The target is a helix-turn-helix transcriptional regulator from Enterobacteriaceae. The site on it combines beta strands, one of which offers backbone hydrogen bonds, with a neighbouring helix that carries acidic side chains. The binder is a nanobody, numbered sequentially along its chain rather than by an antibody scheme. All structures and binding effects here are computed, and none is a laboratory measurement.

Target sequence: MNNKKETCYIKAHIERHDITVHVWISASLTEAECSVLELLLKGYNITQISKSRFRSIKTVSFQKYKIYKKLGIHNDITFWVDISLSPYVRIKFSGKDSTFKKCILPCPNYISMQ

Starting nanobody: QVQLQESGGGLVQPGSSLRLSCAASGFTFEDYGMHWVRQAPGKGPEWVSSIFWDGEFINYATSVKGRFSISRDNPSKTLYLQMNSLRPEDSAVYYCARGSKYILSYDPSKFKYRGQGTQVTVSS

In silico complex, binder last:
């Protein structure tokens, strides 16, 4: 049946570490938002995404805002911590003999920690 | 340029098994979710099963769960459907379909690309 909420799946290769990240997202992202998120996972900024997708910076910025809101990502600095801990996201890494695991606990460096 | 070619259908008795194959070309096979859809005469398309590139995400329609098994071989760009314990109500033309690169949809109306189909007839 088709009553299930559609899932976004993203496969992104991280060139620097020669690993692949697999991301399953249960939130309702559009095809365009999934495409933008793939590039964000690869470390692209808004200008690079705008060029790659042939869309205005304004459009990409709005799409990025919607993705962040839907997934509970607060800002670019906390992107990986927030997406890794998001209740809407499952992440898996694979590659050559990598023992790389997702970080479940926030890493130190929170300047504004209480 | 996307091409999908189904094979392996036939006329069988109830309780029999068949294995369907789908040869894919014209796209990066491993990047896409792949689906089986069937259509009986006078009925709309019915989603049967889906598999995504890593094999970790596999789903079946409730009517076939436990009897059918979907798999894929990415090096040979081939999708498979193993059909066991076939019933007369499984009789249909079976289509291989390419899904979205990102969105996991089970709605057959959203699959832009499918093959010509292979006929499966289960006759008592």
């Amino acid at each position: 049946m088709n009553n299930k909420k559609e899932t976004c799946y993203i496969k992104a290769h991280i060139e620097r570490h020669d690993i692949t990240v697999h991301v399953w997202i249960s939130a309702s992202l559009t095809e365009a938002e999934c495409s933008v998120l793939e590039l964000l996972l690869k470390g692209y900024n808004i200008t690079q995404i705008s060029k790659s997708r042939f869309r205005s910076i304004k459009t990409v910025s709005f799409q990025k805002y919607k993705i962040y809101k839907k997934l509970g990502i607060h800002n670019d600095i906390t992107f990986w911590v927030d997406i890794s801990l998001s209740p809407y996201v499952r992440i898996k890494f694979s590659g050559k003999d990598s023992t790389f695991k997702k970080c479940i606990l926030p890493c130190p460096n929170y300047i504004s920690m209480q | 340029q996307v091409q999908l070619q189904e094979s392996g259908g036939g006329l069988v008795q109830p309780g029999s098994s068949l294995r369907l194959s789908c040869a894919a070309s014209g796209f990066t096979f491993e990047d896409y979710g792949m689906h089986w859809v069937r259509q009986a005469p006078g009925k709309g398309p019915e989603w049967v099963s889906s598999i995504f590139w890593d094999g970790e995400f596999i789903n079946y329609a409730t009517s076939v769960k436990g009897r059918f098994s979907i798999s894929r071989d990415n090096p040979s760009k081939t999708l498979y459907l193993q059909m066991n314990s076939l019933r007369p109500e499984d009789s249909a033309v079976y289509y291989c379909a390419r899904g979205s690169k990102y969105i996991l949809s089970y709605d057959p109306s959203k699959f832009k690309y499918r093959g010509q189909g292979t006929q499966v007839t289960v006759s008592s």

At the start, the nanobody's CDR3 loop pairs with the target's backbone at Thr7 and Tyr9 and reaches the helix from Glu31 to Glu38, while CDR2 meets target Tyr9, His22 and Lys92. Each step mutates the reference, meaning the best design so far, and is compared with it. Mutations carry forward only when the variant becomes the new reference.

## Step 1: I103S/L104S

With I103S/L104S in CDR3, predicted binding is weaker. In the reference, Ile103 rests against target Glu6, Cys8 and Glu31, and Leu104 against target Thr7 and Tyr9. Small, polar serines probably cover this surface less well, although the variant cannot be placed reliably.

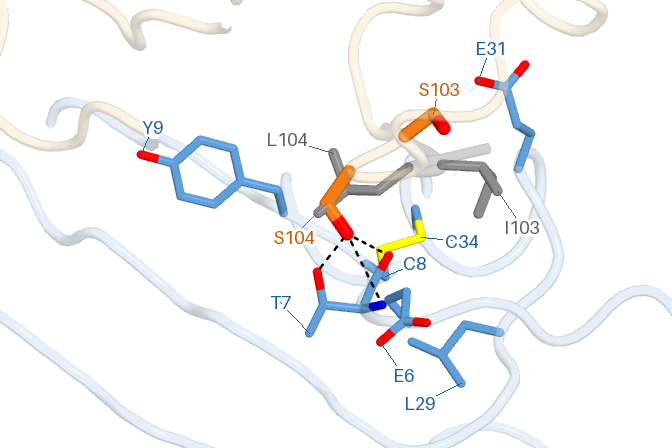
I103S/L104S near target Glu6, Thr7, Tyr9 and Glu31, with old side chains gray, new ones orange and target residues blue. In every panel, a dashed line is a polar contact in that particular model; some don't hold up in repeat predictions, and the text doesn't count them.

## Step 2: S100K/Y102N

S100K/Y102N ranks far worse. In CDR3, Ser100 hydrogen-bonds to target Glu31. Binder Tyr102 bridges the target's strand and helix, pairing backbones with Tyr9, lying against Ile10, Cys34, Ser35 and Glu38, and hydrogen-bonding to Glu38. Asparagine is probably too small and polar to replace the ring, and with the variant's position uncertain, there is no evidence that lysine finds an acidic partner.

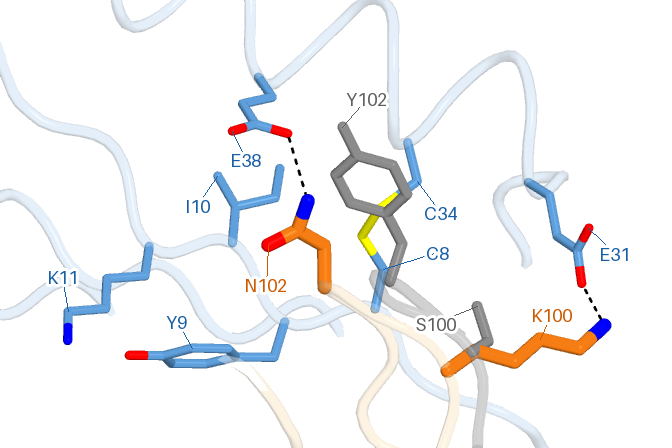
S100K/Y102N beside target Tyr9, Ile10, Glu31, Cys34 and Glu38.

## Step 3: S100Y/Y102N

Predicted binding is also far weaker for S100Y/Y102N, which yields no dependable bound structure. The shared loss of binder Tyr102 is a plausible cause, but both lysine and tyrosine could also crowd the spot where Ser100 meets target Glu31.

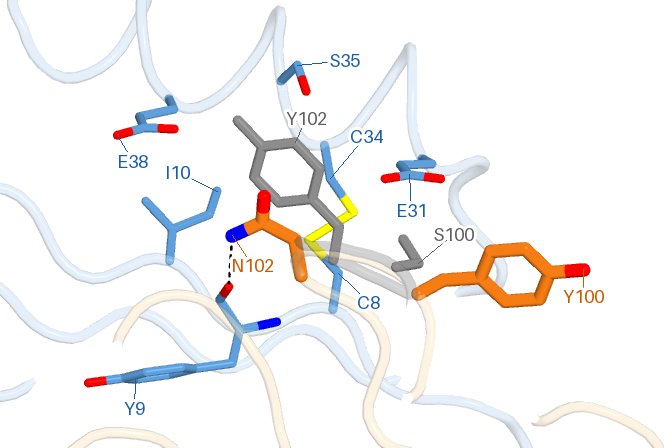
S100Y/Y102N with target Tyr9, Glu31, Cys34, Ser35 and Glu38.

## Step 4: Y102E/I103D

Y102E/I103D ranks far below the reference. Two packing side chains become acids near target Glu6, Glu31 and Glu38. The new contacts are uncertain, but charge repulsion and lost nonpolar surface are both likely costs.

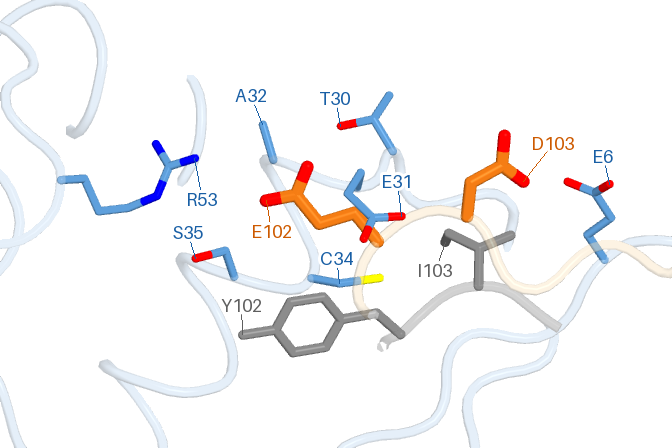
Y102E/I103D laid onto the reference pose, near target Glu6, Glu31, Cys34 and Ser35.

## Step 5: W53M/Y102F

W53M/Y102F leaves predicted binding about the same and is not kept. Phe102 retains the backbone pairing and packing of tyrosine, losing only the hydrogen bond to target Glu38, which suggests that the ring matters more than its hydroxyl. In CDR2, Trp53 touches target Tyr9 and His22 and hydrogen-bonds to Tyr9, whereas Met53 lies against Tyr9 and Lys11 without that bond.

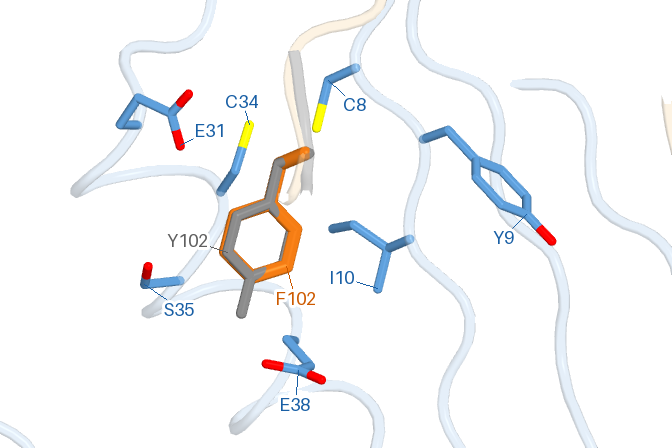
Y102F among target Tyr9, Ile10, Cys34, Ser35 and Glu38.

## Step 6: E56Q/Y102I

The E56Q/Y102I variant ranks worse. Glutamine removes the charge behind the salt bridge from CDR2 Glu56 to target Lys92, while branched isoleucine may fit the helix less well than a flat ring. Either could contribute, and the variant's placement is too uncertain to tell.

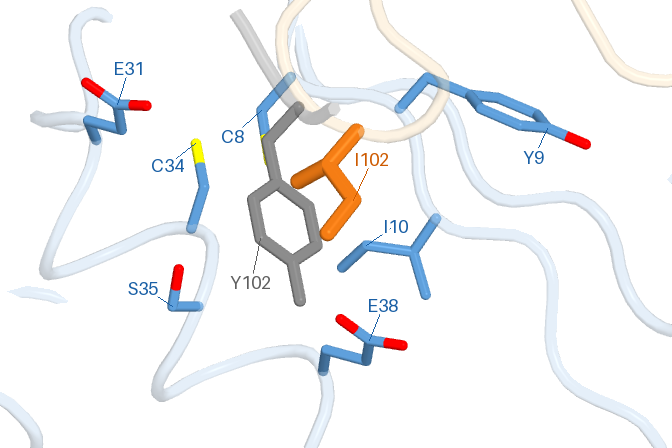
Y102I beside target Ile10, Cys34, Ser35 and Glu38.

## Step 7: L104F/Y106F

The ranking is essentially unchanged by L104F/Y106F, so the reference stays. Phe104 keeps the backbone hydrogen bond to target Thr7 but lacks leucine's packing on Thr7 and Tyr9. Further along CDR3, Tyr106 only grazes target Met1, and Phe106 only brushes target Lys5. Neither side chain appears decisive in this arrangement.

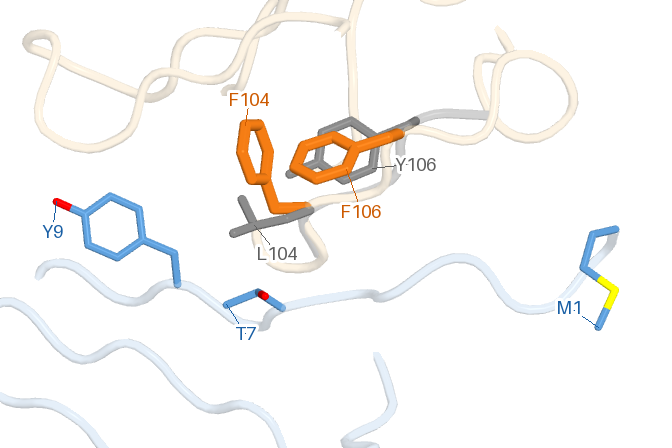
L104F/Y106F with target Met1, Thr7 and Tyr9.

## Step 8: F52S/W53Y

F52S/W53Y makes predicted binding far stronger, and this variant becomes the reference. In CDR2, Phe52 has no consistent partner, whereas Ser52 sits against target Tyr9. Tyr53 stays on Tyr9, giving up tryptophan's hydrogen bond to it and the His22 contact, but bonding to the backbone of target Lys11. The unchanged binder Asp54 now touches both Tyr9 and Lys11, with a hydrogen bond to the former and a salt bridge to the latter.

Smaller side chains may let the loop settle closer, though neither mutation can be credited alone. The gain comes even though binder Leu104 loses its packing and Ser105 its hydrogen bond to target Glu6.

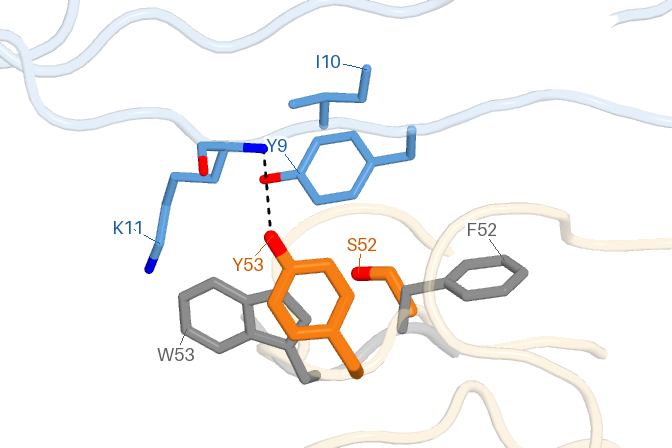
F52S/W53Y near target Tyr9, Ile10 and Lys11, with the old binder laid onto the new pose.

## Step 9: I103L/L104G

Against the new reference, I103L/L104G ranks far worse. Ile103 nestles among target Glu6, Thr30, Glu31 and Cys34, while Leu103 merely skims target Thr7. Gly104 keeps the backbone pairing with Thr7, but the nanobody shifts and its Tyr53 loses hold of target Tyr9 and Lys11. Altered branching, glycine's flexibility or both may unsettle CDR3, with effects reaching CDR2.

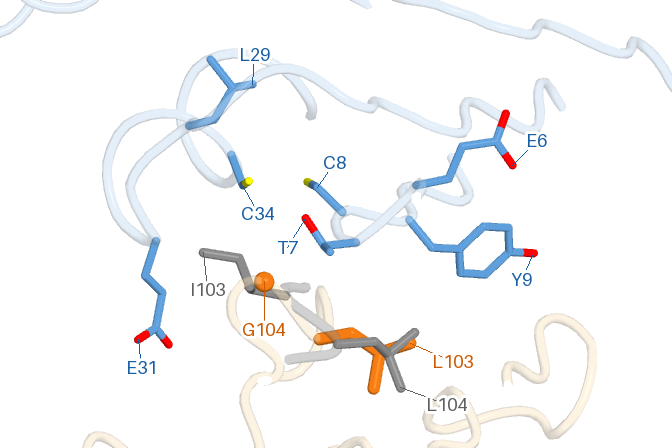
I103L/L104G near target Glu6, Thr7, Glu31 and Cys34.

## Step 10: D54Q/F57I

Predicted binding weakens with D54Q/F57I in CDR2. Gln54 still touches target Lys11 but lacks aspartate's salt bridge and its contacts with target Tyr9. Phe57 spans target Thr7, Tyr9 and Trp24, whereas Ile57 no longer reaches Thr7. Charge and ring coverage both plausibly matter, and new CDR3 contacts with target Glu6 and Cys8 do not compensate.

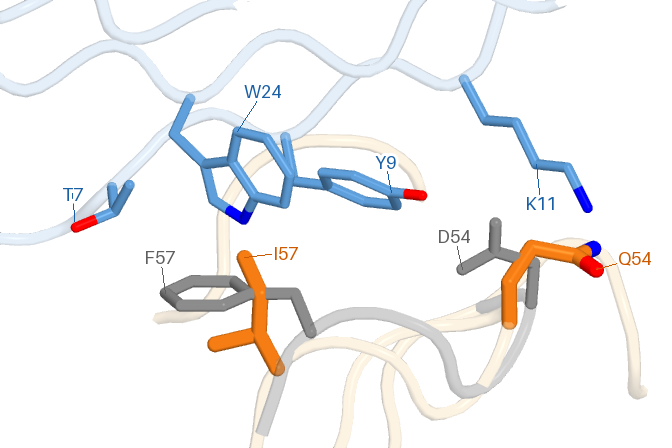
D54Q/F57I with target Thr7, Tyr9, Lys11 and Trp24.

## Step 11: E56V/I103H

E56V/I103H gives far weaker predicted binding. Glu56 leans on target His22 in this reference, while Val56 hardly reaches the target. His103 gains hydrogen bonds to target Glu31 and the Leu29 backbone but loses isoleucine's packing on Glu6 and Cys34. Binder Ser52, Asp54 and Phe57 also lose contacts, so the new polar bonds seem a poor trade for overall fit.

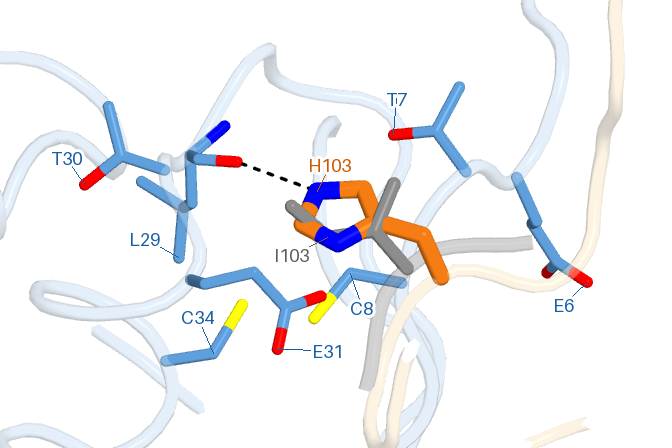
I103H among target Glu6, Leu29, Thr30, Glu31 and Cys34.

## Step 12: E56G/K101S

With E56G/K101S, the design ranks far worse. Glycine removes the side chain that meets target His22 and may loosen CDR2, while CDR3 Lys101 has only a marginal contact with target Glu31 to lose. No trustworthy pose emerges, and these contacts do not explain so large a drop.

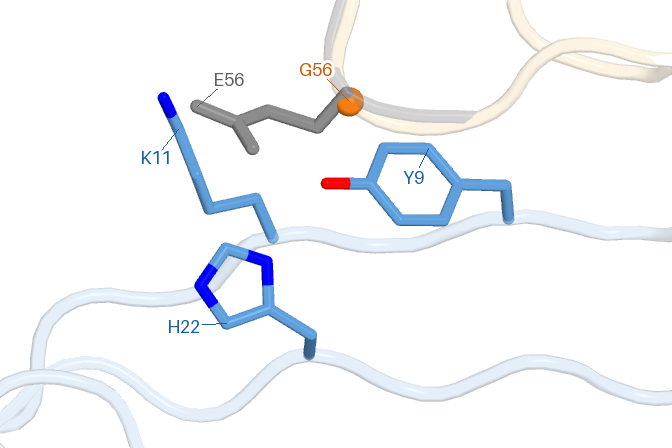
E56G laid onto the reference pose, beside target Tyr9, Lys11 and His22.

## Step 13: E56V/Y106W

Modelled binding is far weaker after E56V/Y106W. In the current reference, Tyr106 pairs backbones with target Lys5, lies against Lys5 and Glu6, and hydrogen-bonds to Thr7. Trp106 makes no lasting contact, perhaps because its wider ring does not fit. Val56 leaves target His22 and just grazes Trp24, and other CDR2 contacts disappear, so either mutation may be responsible.

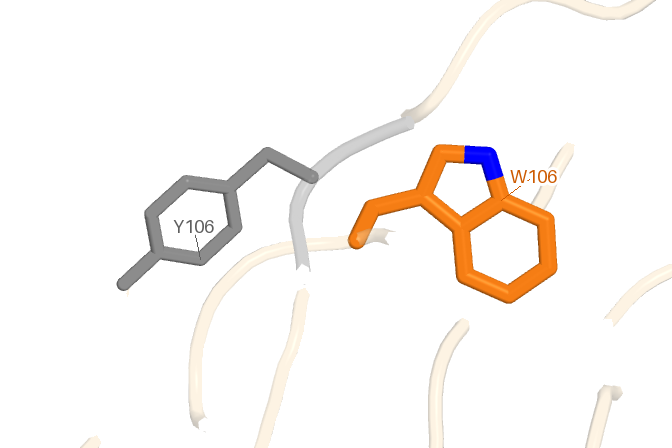
Y106W with the old binder laid onto the new pose and no target residue close enough to draw.

## Step 14: Y102A/Y106R

Y102A/Y106R ranks far worse. Alanine strips away the ring lying between target Ile10 and the helix, and arginine replaces the tyrosine beside target Lys5. The new geometry is unresolved, but the result fits a pattern: every variant without an aromatic residue at binder position 102 loses ground.

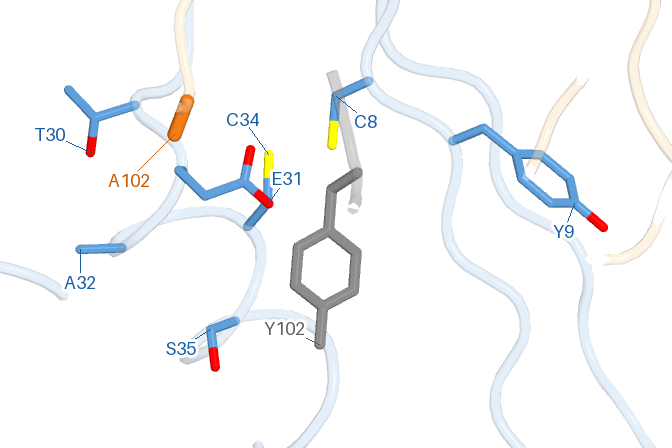
Y102A laid onto the reference pose, near target Tyr9, Glu31, Cys34 and Ser35.

## Step 15: L104E/D107G

For L104E/D107G in CDR3, predicted binding is far weaker. Leu104 contributes only backbone pairing with target Thr7, and Asp107 has no stable partner on the target, so the contacts offer little explanation. The variant has no clear placement, though repulsion from target Glu6 or a floppier loop is possible.

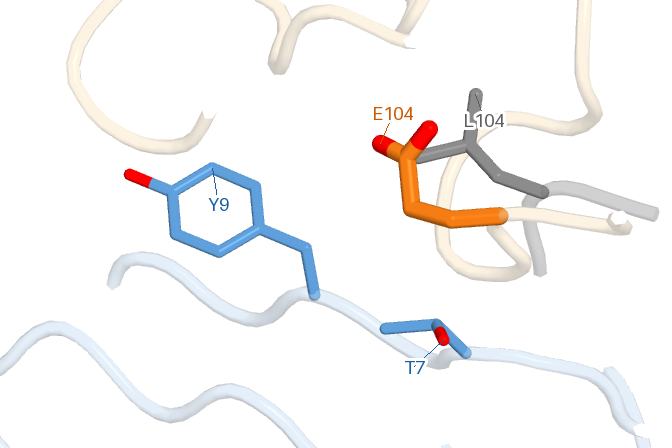
L104E beside target Thr7 and Tyr9.

## Step 16: E56D/Y106R

E56D/Y106R ranks better and becomes the reference. The shorter Asp56 exchanges packing on target His22 for a salt bridge with target Lys11. Arg106 keeps the backbone pairing and packing with target Lys5 but drops tyrosine's contacts with Glu6 and Thr7. Target Glu6 instead gains packing from binder Ser105 and a salt bridge with binder Lys110.

Better charge pairing may explain the gain, though neither mutation is isolated. Since arginine is tolerated here, Y102A looks the likelier cause of the loss in step 14.

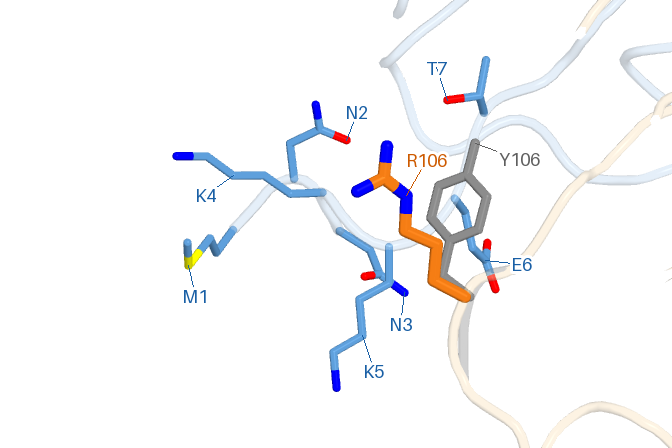
Y106R alongside target Lys4, Lys5, Glu6 and Thr7.

## What the predictions favor

The best design overall carries F52S/W53Y/E56D/Y106R, ranks far better than the start and has a confidently predicted interface.

Final nanobody: QVQLQESGGGLVQPGSSLRLSCAASGFTFEDYGMHWVRQAPGKGPEWVSSISYDGDFINYATSVKGRFSISRDNPSKTLYLQMNSLRPEDSAVYYCARGSKYILSRDPSKFKYRGQGTQVTVSS

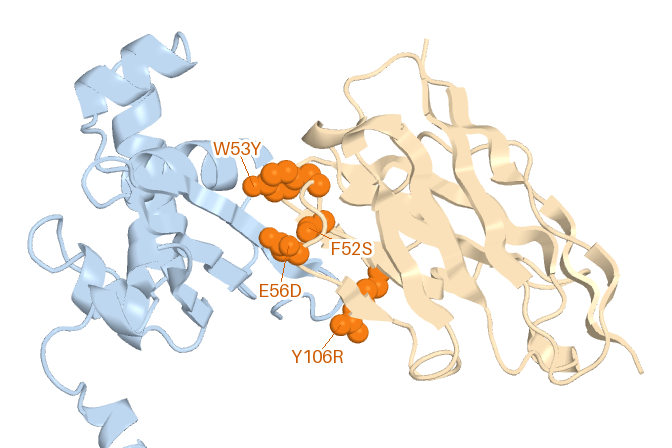
The final complex, with the target pale blue, the binder pale orange and side chains that differ from the start as orange spheres.

The predictions favor a CDR3 that pairs its backbone at positions 102, 104 and 106 with target Tyr9, Thr7 and Lys5. Against the helix, they prefer an aromatic ring at 102, either tyrosine or phenylalanine, and isoleucine at 103, with Ser100 retained beside target Glu31.

In CDR2, they favor small Ser52 together with Tyr53 around target Tyr9, aspartates at 54 and 56 facing target Lys11, and the Phe57 ring across target Thr7, Tyr9 and Trp24.

They disfavor nonaromatic residues at binder position 102, acids at 102 to 104, neutral replacements for the CDR2 acids, and new glycines in either loop. Because every mutation comes with a partner, these preferences are inferences from combinations, with the most repeated support going to the ring at 102.